# Side-chain replacements in a minibinder against the ferric uptake regulation protein

Target, the ferric uptake regulation protein: MAHDHSHPPADLTRNQGLVLAALNEAPAPLSAYDILDRLRGDGLRAPLQIYRALDKLVERGLAHRLESLNAFVACADTHCHRKGLIAFAICEGCGKVDEFADAVIEERLGNWAQQTGFKVEQTTMEIRGKCAACLKAA

Starting minibinder, 70 residues: GEIRVRIEIDRRPEEVYAYIWIDSDVERMGKMVEVSIFVRLKMPATPQKRRRTKGHLQEPADITAERVLN

The predicted pose of the binder on its target:
Amino acid sequence: MAHDHSHPPADLTRNQGLVLAALNEAPAPLSAYDILDRLRGDGLRAPLQIYRALDKLVERGLAHRLESLNAFVACADTHCHRKGLIAFAICEGCGKVDEFADAVIEERLGNWAQQTGFKVEQTTMEIRGKCAACLKAA
Amino acid sequence: GEIRVRIEIDRRPEEVYAYIWIDSDVERMGKMVEVSIFVRLKMPATPQKRRRTKGHLQEPADITAERVLN
Repeated sequence: MAHDHSHPPADLTRNQGLVLAALNEAPAPLSAYDILDRLRGDGLRAPLQIYRALDKLVERGLAHRLESLNAFVACADTHCHRKGLIAFAICEGCGKVDEFADAVIEERLGNWAQQTGFKVEQTTMEIRGKCAACLKAA
Repeated sequence: GEIRVRIEIDRRPEEVYAYIWIDSDVERMGKMVEVSIFVRLKMPATPQKRRRTKGHLQEPADITAERVLN
């Protein structure tokens, strides 16, 4: 179900479109090897093909790399090039990922970084826990 | 719940990363839930003193930024 991506960008290659579709269909983040596994029947057999497609999707803001998981998710909002902090809340029960930004969090991290002598060029944040649905299902 | 924080600084020739791990056990909806937060901050390398390095910047073993705040 691709709500905000029902019309993909006009210049995606076939491989890029297949990778993005796989990310959109998955209920959880996928590693490059997970994606390769899903797309073997579509003629993608080498990890390099997957990484090249992922690099372009990430560059375009259509996908995000989750560094703590070494995995990827599709962008939930077409405005993925927003300035400042982009944060991801990842449910370890179902794998759902919620993308958000928050100016208060961004300011607090920025203040800490400056006080410790860091001039920050880039900030990513990944939060892992359990969503409300998974907590209720227990 | 208890909060644990670990900070590591990874200094490379052209850039420095600060990695922050925050782990906490919190009570939510009557259940104890582990929450893990990872933050990466990227910054340009601080200018070095007039010291010639041979390109042997070791993994920053001398940067042991593991901190337990509790």

The site centred on a target strand running from E121 to G129. The binder's third strand lay alongside it, paired through the backbones of S36, F38, R40 and K42. Between these, binder I37, V39, L41 and M43 covered a largely hydrophobic surface that included target W112, F118, V120, M125 and I127. At one end, binder R28, M29, K31 and V33 gathered around target L135.

All structures and binding effects here are computed estimates that experiments would have to confirm.

## Step 1: K31R, L41K and K42M

In the starting binder, K31 hydrogen-bonded to the backbone of target L135, L41 rested against target W112, V120 and T123, and K42 paired with target E121 and Q122. The predicted effect of replacing all three was to reduce binding sharply. No reliable pose emerged, and the start was retained. A charge in the hydrophobic site at 41 is a plausible cause, though it was not tested alone.

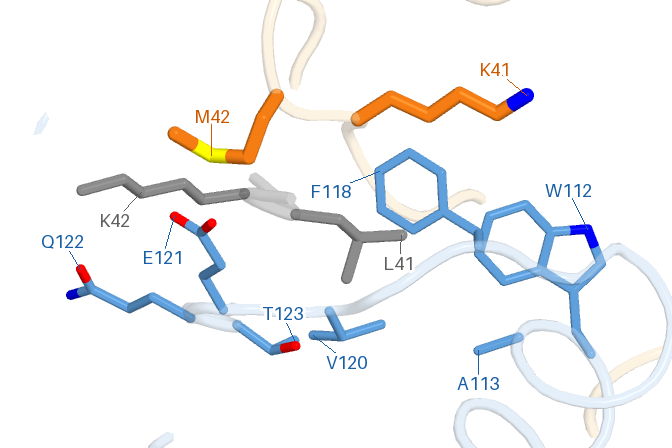
Binder K42M and L41K near target W112, V120, E121 and Q122, with old side chains gray, new ones orange and target residues blue. In every panel, a dashed line is a polar contact in that particular model; only those that persist from model to model count as bonds in the text.

## Step 2: V35E

Binder V35, on the third strand, only grazed target I127 and R128. By the model's reckoning, the glutamate variant was a weaker binder than the start. It could not be placed with confidence, but glutamate may have supported the strand less well than valine.

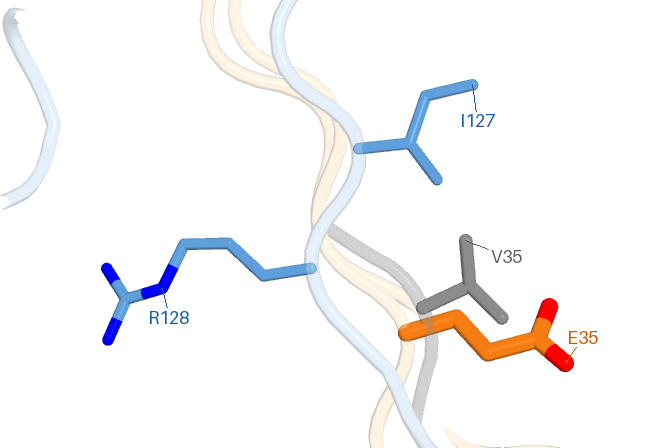
Binder V35E beside target I127 and R128.

## Step 3: P44Y

Binder P44 lay against target E121 at the end of the paired strand. With tyrosine there, the binder was expected to bind far worse than the start, and its pose was uncertain. Proline's compact ring may suit this spot better than a large side chain.

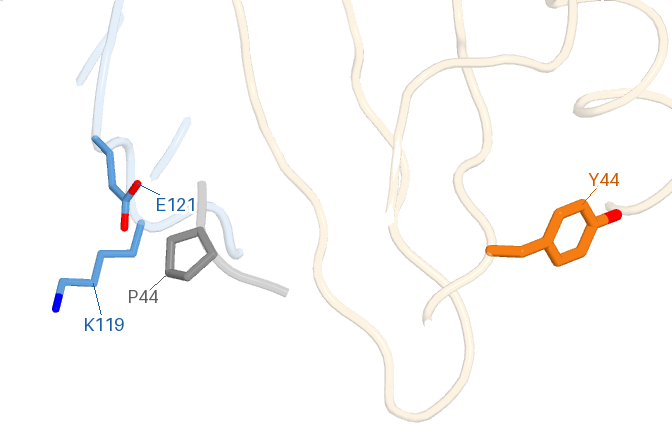
Binder P44Y, laid onto the earlier pose, near target K119 and E121.

## Step 4: L41V

This replacement shortened the binder side chain touching target W112, V120 and T123. Following it, the binder was predicted to hold about as tightly as the start, so leucine stayed. Valine reached only target V120, which suggests that hydrophobic character mattered more here than size.

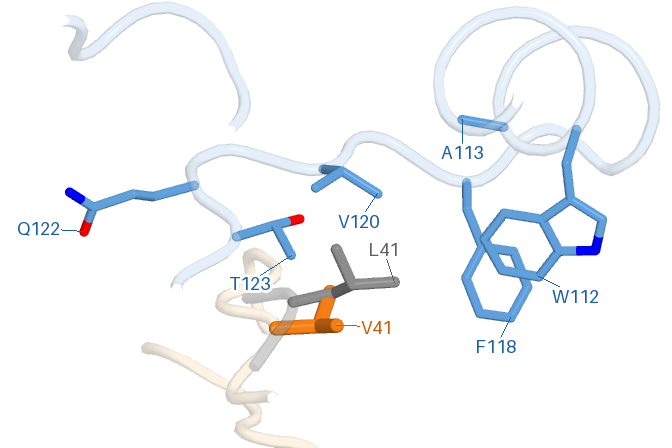
Binder L41V among target W112, V120 and T123.

## Step 5: R40K

Binder R40 made a salt bridge with target E67, a hydrogen bond to target Q122 and a backbone pairing with target T124. With lysine in place, the modelled binder appeared to outbind the start, and R40K was carried forward. Only the backbone pairing remained in this pose, so the contacts do not explain the gain.

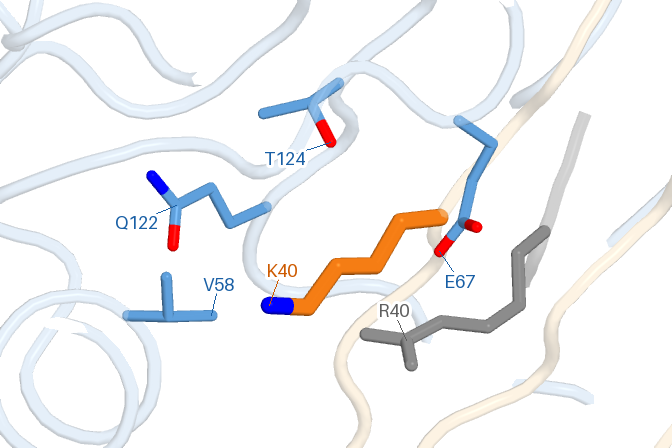
Binder R40K near target E67, Q122 and T124.

## Step 6: M29G, S36E and L41M

Binder M29, in a loop, touched target A132, L135 and K136. On the strand, S36 paired with target R128, and L41 met target W112 and T123. What the three replacements did to computed binding, relative to the best design so far, was reduce it greatly, leaving no dependable pose. Glycine removes the loop's packing side chain, a possible but unisolated cause.

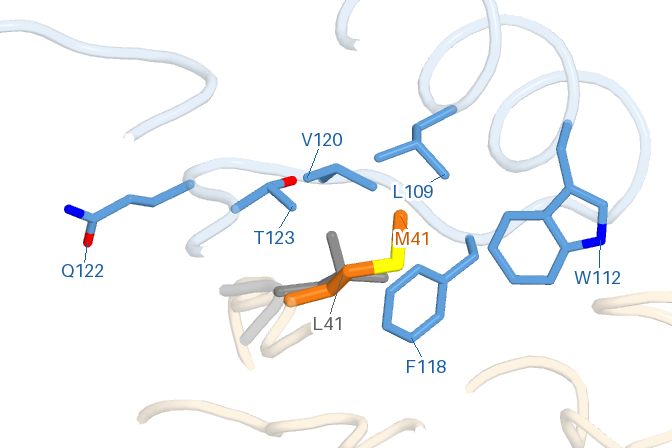
Binder L41M among target L109, W112, V120 and T123.

## Step 7: R12V

Binder R12, on the first strand, had no persistent contact with the target. The model judged the valine variant a far weaker binder than the best design so far and gave it no clear pose. The contacts offer no explanation.

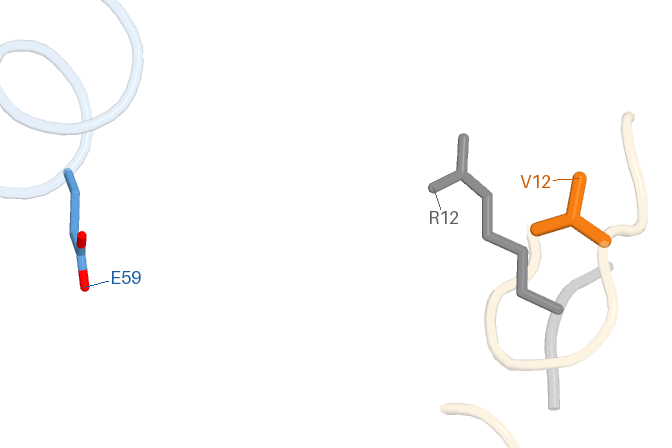
Binder R12V with target E59.

## Step 8: K42Q, P44R and I63Y

Binder K42 paired with target E121 and Q122, P44 touched target E121, and I63, in the binder's second helix, made no steady contact. With all three replaced, binding was expected to be far worse than for the best design so far. The pose was unresolved, although losing the proline would fit the result of step 3.

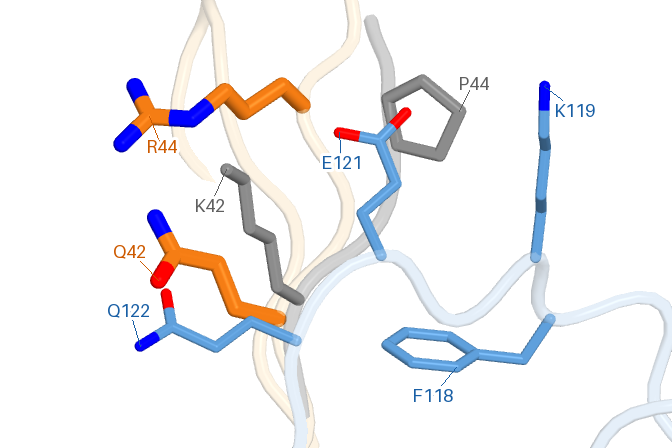
Binder K42Q and P44R near target K119, E121 and Q122.

## Step 9: K40S

Binder K40 held target T124 through its backbone. Following the change to serine, the binder was predicted to bind much less tightly than the best design so far, with no trustworthy pose. Serine can make the same backbone bonds, so a long, positive side chain near target E67 probably mattered.

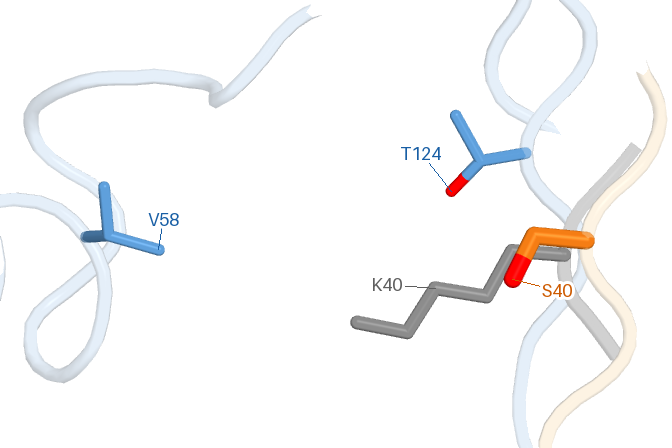
Binder K40S with target V58 and T124.

## Step 10: K42Q

Binder K42, the backbone partner of target E121 and Q122, was now replaced alone. With glutamine in place, the binder appeared in the model to underperform the best design so far. The pairing survived, and glutamine lay against target Q122, while binder V33 and F38 picked up target L135 and S68, respectively. Losing the positive charge near target E121 may have outweighed these additions.

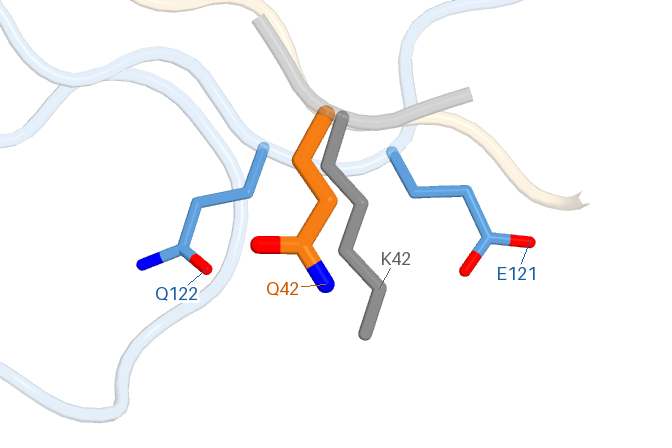
Binder K42Q beside target E121 and Q122.

## Step 11: R11Y, L41M and R52L

Binder L41 touched target W112 and T123, whereas R11 on the binder's first strand and R52 in a loop had no lasting contacts. Together, the replacements greatly improved predicted binding over the best design so far, and all three joined R40K.

The pose shifted. Binder M41 met target L109 and T123, L52 settled on target W112 and F118, and Y11 still made no steady contact. Binder T46 also reached target F118, and binder H56 gained packing and a backbone hydrogen bond with target W112. Covering these aromatic residues is a likely source of the gain, but no single replacement can take the credit.

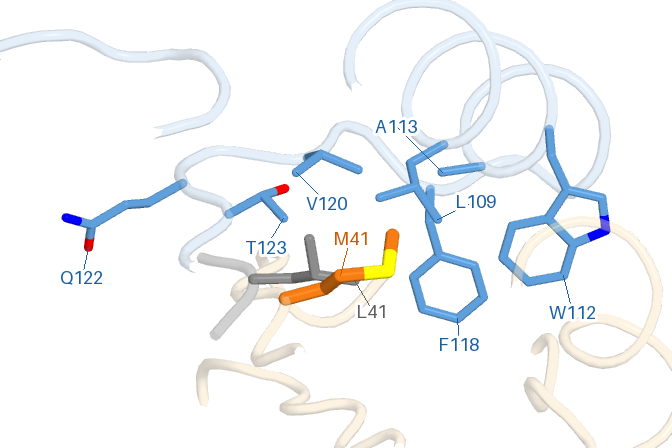
Binder L41M among target L109, W112, F118 and T123.

## Step 12: K49N

Binder K49, in the first helix, had no regular partner on the target. By the model's reckoning, the asparagine variant was a stronger binder than the best design so far, and it was kept. N49 hydrogen-bonded to the backbone of target K119, where a short, neutral amide probably suits better than another lysine. Other contacts rearranged too, with binder P44 taking over from M43 against target K119.

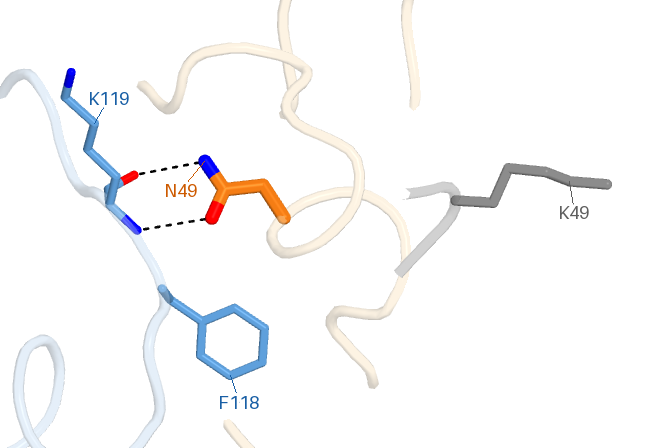
Binder K49N near target F118 and K119, with the old binder laid onto the new pose.

## Step 13: R67L

Binder R67, in the second helix, lay against target D102, V104 and I105 and formed a salt bridge with that aspartate. With leucine instead, the binder was expected to bind about as well as the best design so far, so arginine stayed. Leucine touched target V104, I105 and R108, and its packing may have offset the lost salt bridge.

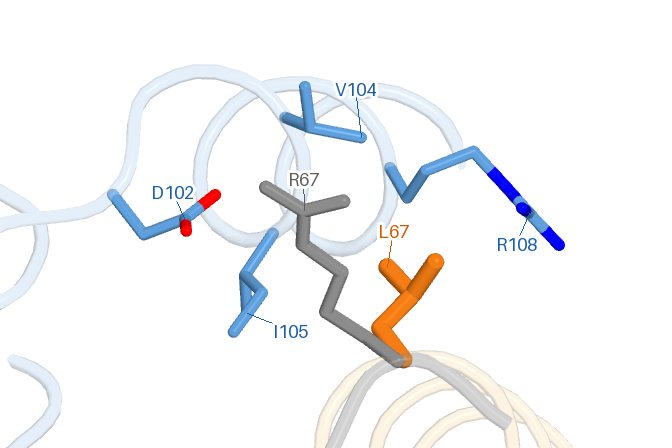
Binder R67L near target D102, V104, I105 and R108.

## Step 14: P47E, L52I and R67V

Binder P47, in the first helix, made no steady contact, L52 covered target W112 and F118, and R67 met target D102, V104 and I105. Following these replacements, predicted binding was about as tight as for the best design so far, and none was kept. Binder I52 retained both aromatic partners and V67 touched target I105, suggesting that both sites accept other aliphatic side chains.

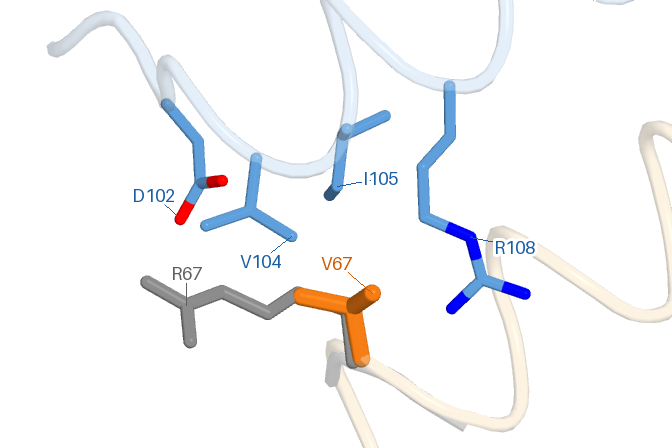
Binder R67V near target D102, V104, I105 and R108.

## Step 15: M43K, H56M and T64F

Binder M43 rested on target F118 and V120. In the second helix, H56 made a backbone hydrogen bond to target W112 and touched target F118, while T64 met target M125. With the replacements in place, the modelled binder fell far short of the best design so far.

Binder K43 kept only target F118, M56 merely brushed target T116, and F64 added target L109. A charge on the hydrophobic surface or the loss of the histidine's contacts could each be responsible.

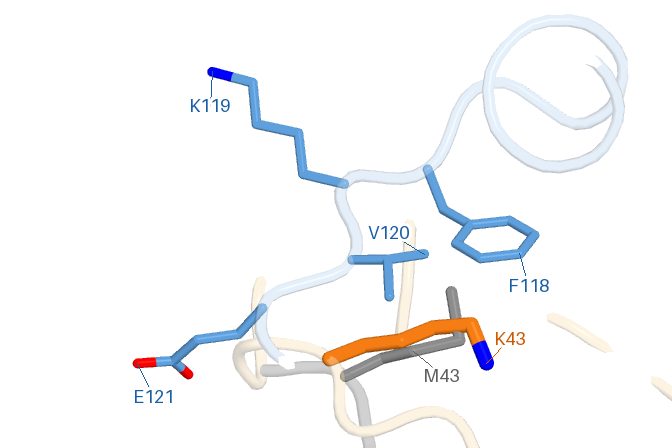
Binder M43K near target F118, K119 and V120.

## Step 16: M41V, L57W and T64Y

Binder M41 touched target L109, V120 and T123, L57 met target W112, and T64 met target M125. What this variant did to computed binding was essentially nothing, and the best design so far stood. Binder V41 kept only target V120, W57 stayed on target W112, and Y64 added target I105 and L109. Gains along the helix may have balanced losses along the strand.

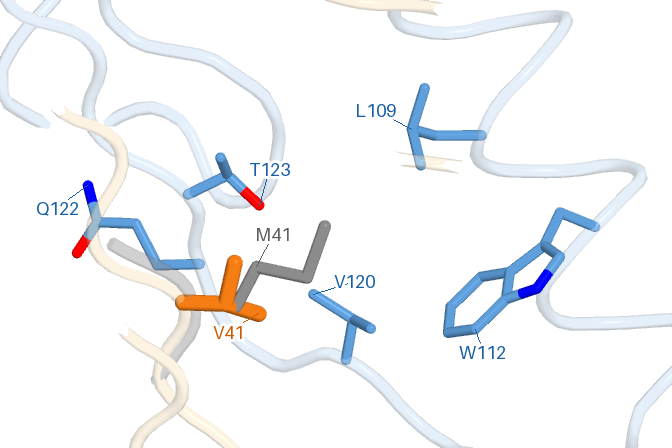
Binder M41V among target L109, V120 and T123.

## Step 17: I37R, K42V and R67Y

Binder I37 covered target M125 and I127, K42 paired with target E121 and Q122, and R67 bridged to target D102. The model rated this variant a far weaker binder than the best design so far and could not place it reliably. Adding a charge at hydrophobic 37 and removing one at 42 are both plausible causes.

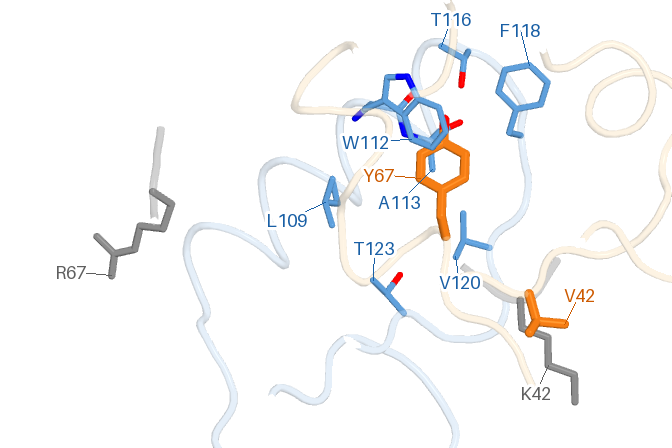
Binder R67Y and K42V, laid onto the earlier pose, with target L109, W112, F118 and V120.

## Step 18: N49D, E59W and R67V

Binder N49 bonded to the backbone of target K119, E59 in the second helix leaned on target W112, and R67 bridged to target D102. With these replaced, binding was expected to be far worse than for the best design so far.

Binder D49 had no stable contact, W59 touched target L109 and W112, and V67 moved to target I127. Binder L52 lost target W112. The missing hydrogen bond or crowding by the new tryptophan may be to blame, since R67V had been tolerated in step 14.

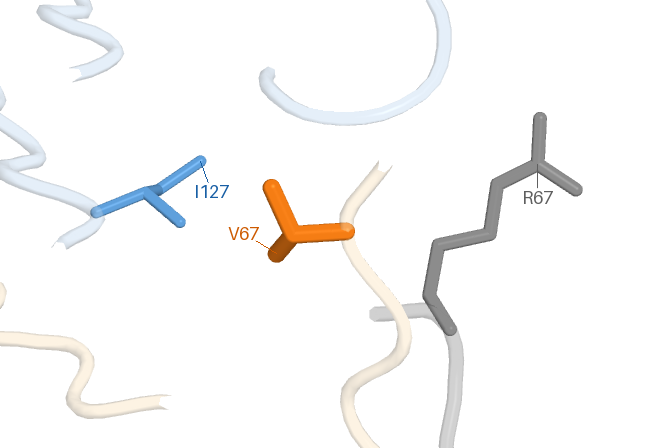
Binder R67V near target I127, with the old binder laid onto the new pose.

## Step 19: T64W

Binder T64 touched only target M125. With tryptophan in place, the binder appeared to match the best design so far in predicted binding, and threonine stayed. The ring added target I105 and L109, but binder I37 lost target I127 and binder M41 lost target L109 and T123. The extra bulk seems to have traded one set of contacts for another.

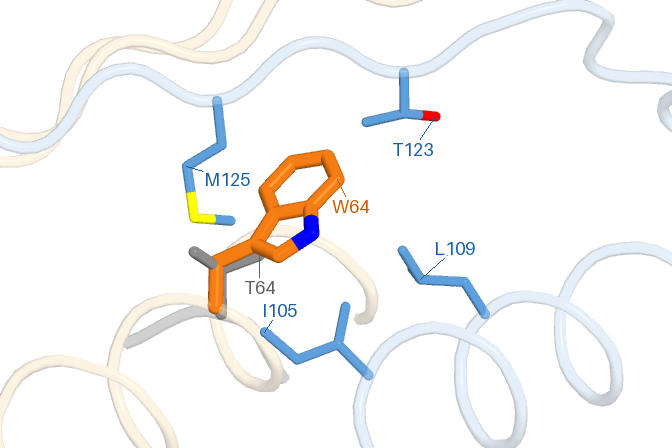
Binder T64W near target I105, L109, T123 and M125.

## The best design overall

The design from step 12 carried R11Y, R40K, L41M, K49N and R52L. It was predicted to bind far better than the start, with a confidently modelled interface.

Its sequence: GEIRVRIEIDYRPEEVYAYIWIDSDVERMGKMVEVSIFVKMKMPATPQNRRLTKGHLQEPADITAERVLN

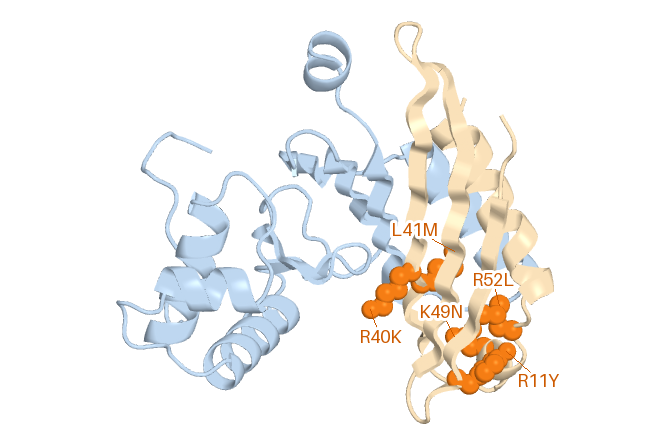
The whole final complex, with the target pale blue, the binder pale orange and the side chains that differ from the start as orange spheres.

## What this target wants from a binder

The predictions favor a binder strand paired with target E121 to R128, with hydrophobic side chains at binder 37, 39, 41 and 43. On the other face they favor lysine at 40 and 42, near target E67 and E121, and K40 formed a salt bridge with target E67 in the final model. Binder M29 and V33 cover target L135 at one end, while proline at 44 and asparagine at 49 meet target K119 at the other.

They also favor covering target W112 and F118 with leucine or isoleucine at binder 52, alongside H56 and its helix. Binder 64 and 67 accepted various hydrophobic side chains without predicted benefit, so added contacts alone were not enough.

Single replacements argue against serine at 40, glutamine at 42, tyrosine at 44, glutamate at 35 and valine at 12. Charges at binder 37, 41 and 43 also look best avoided, although that evidence comes only from combined replacements.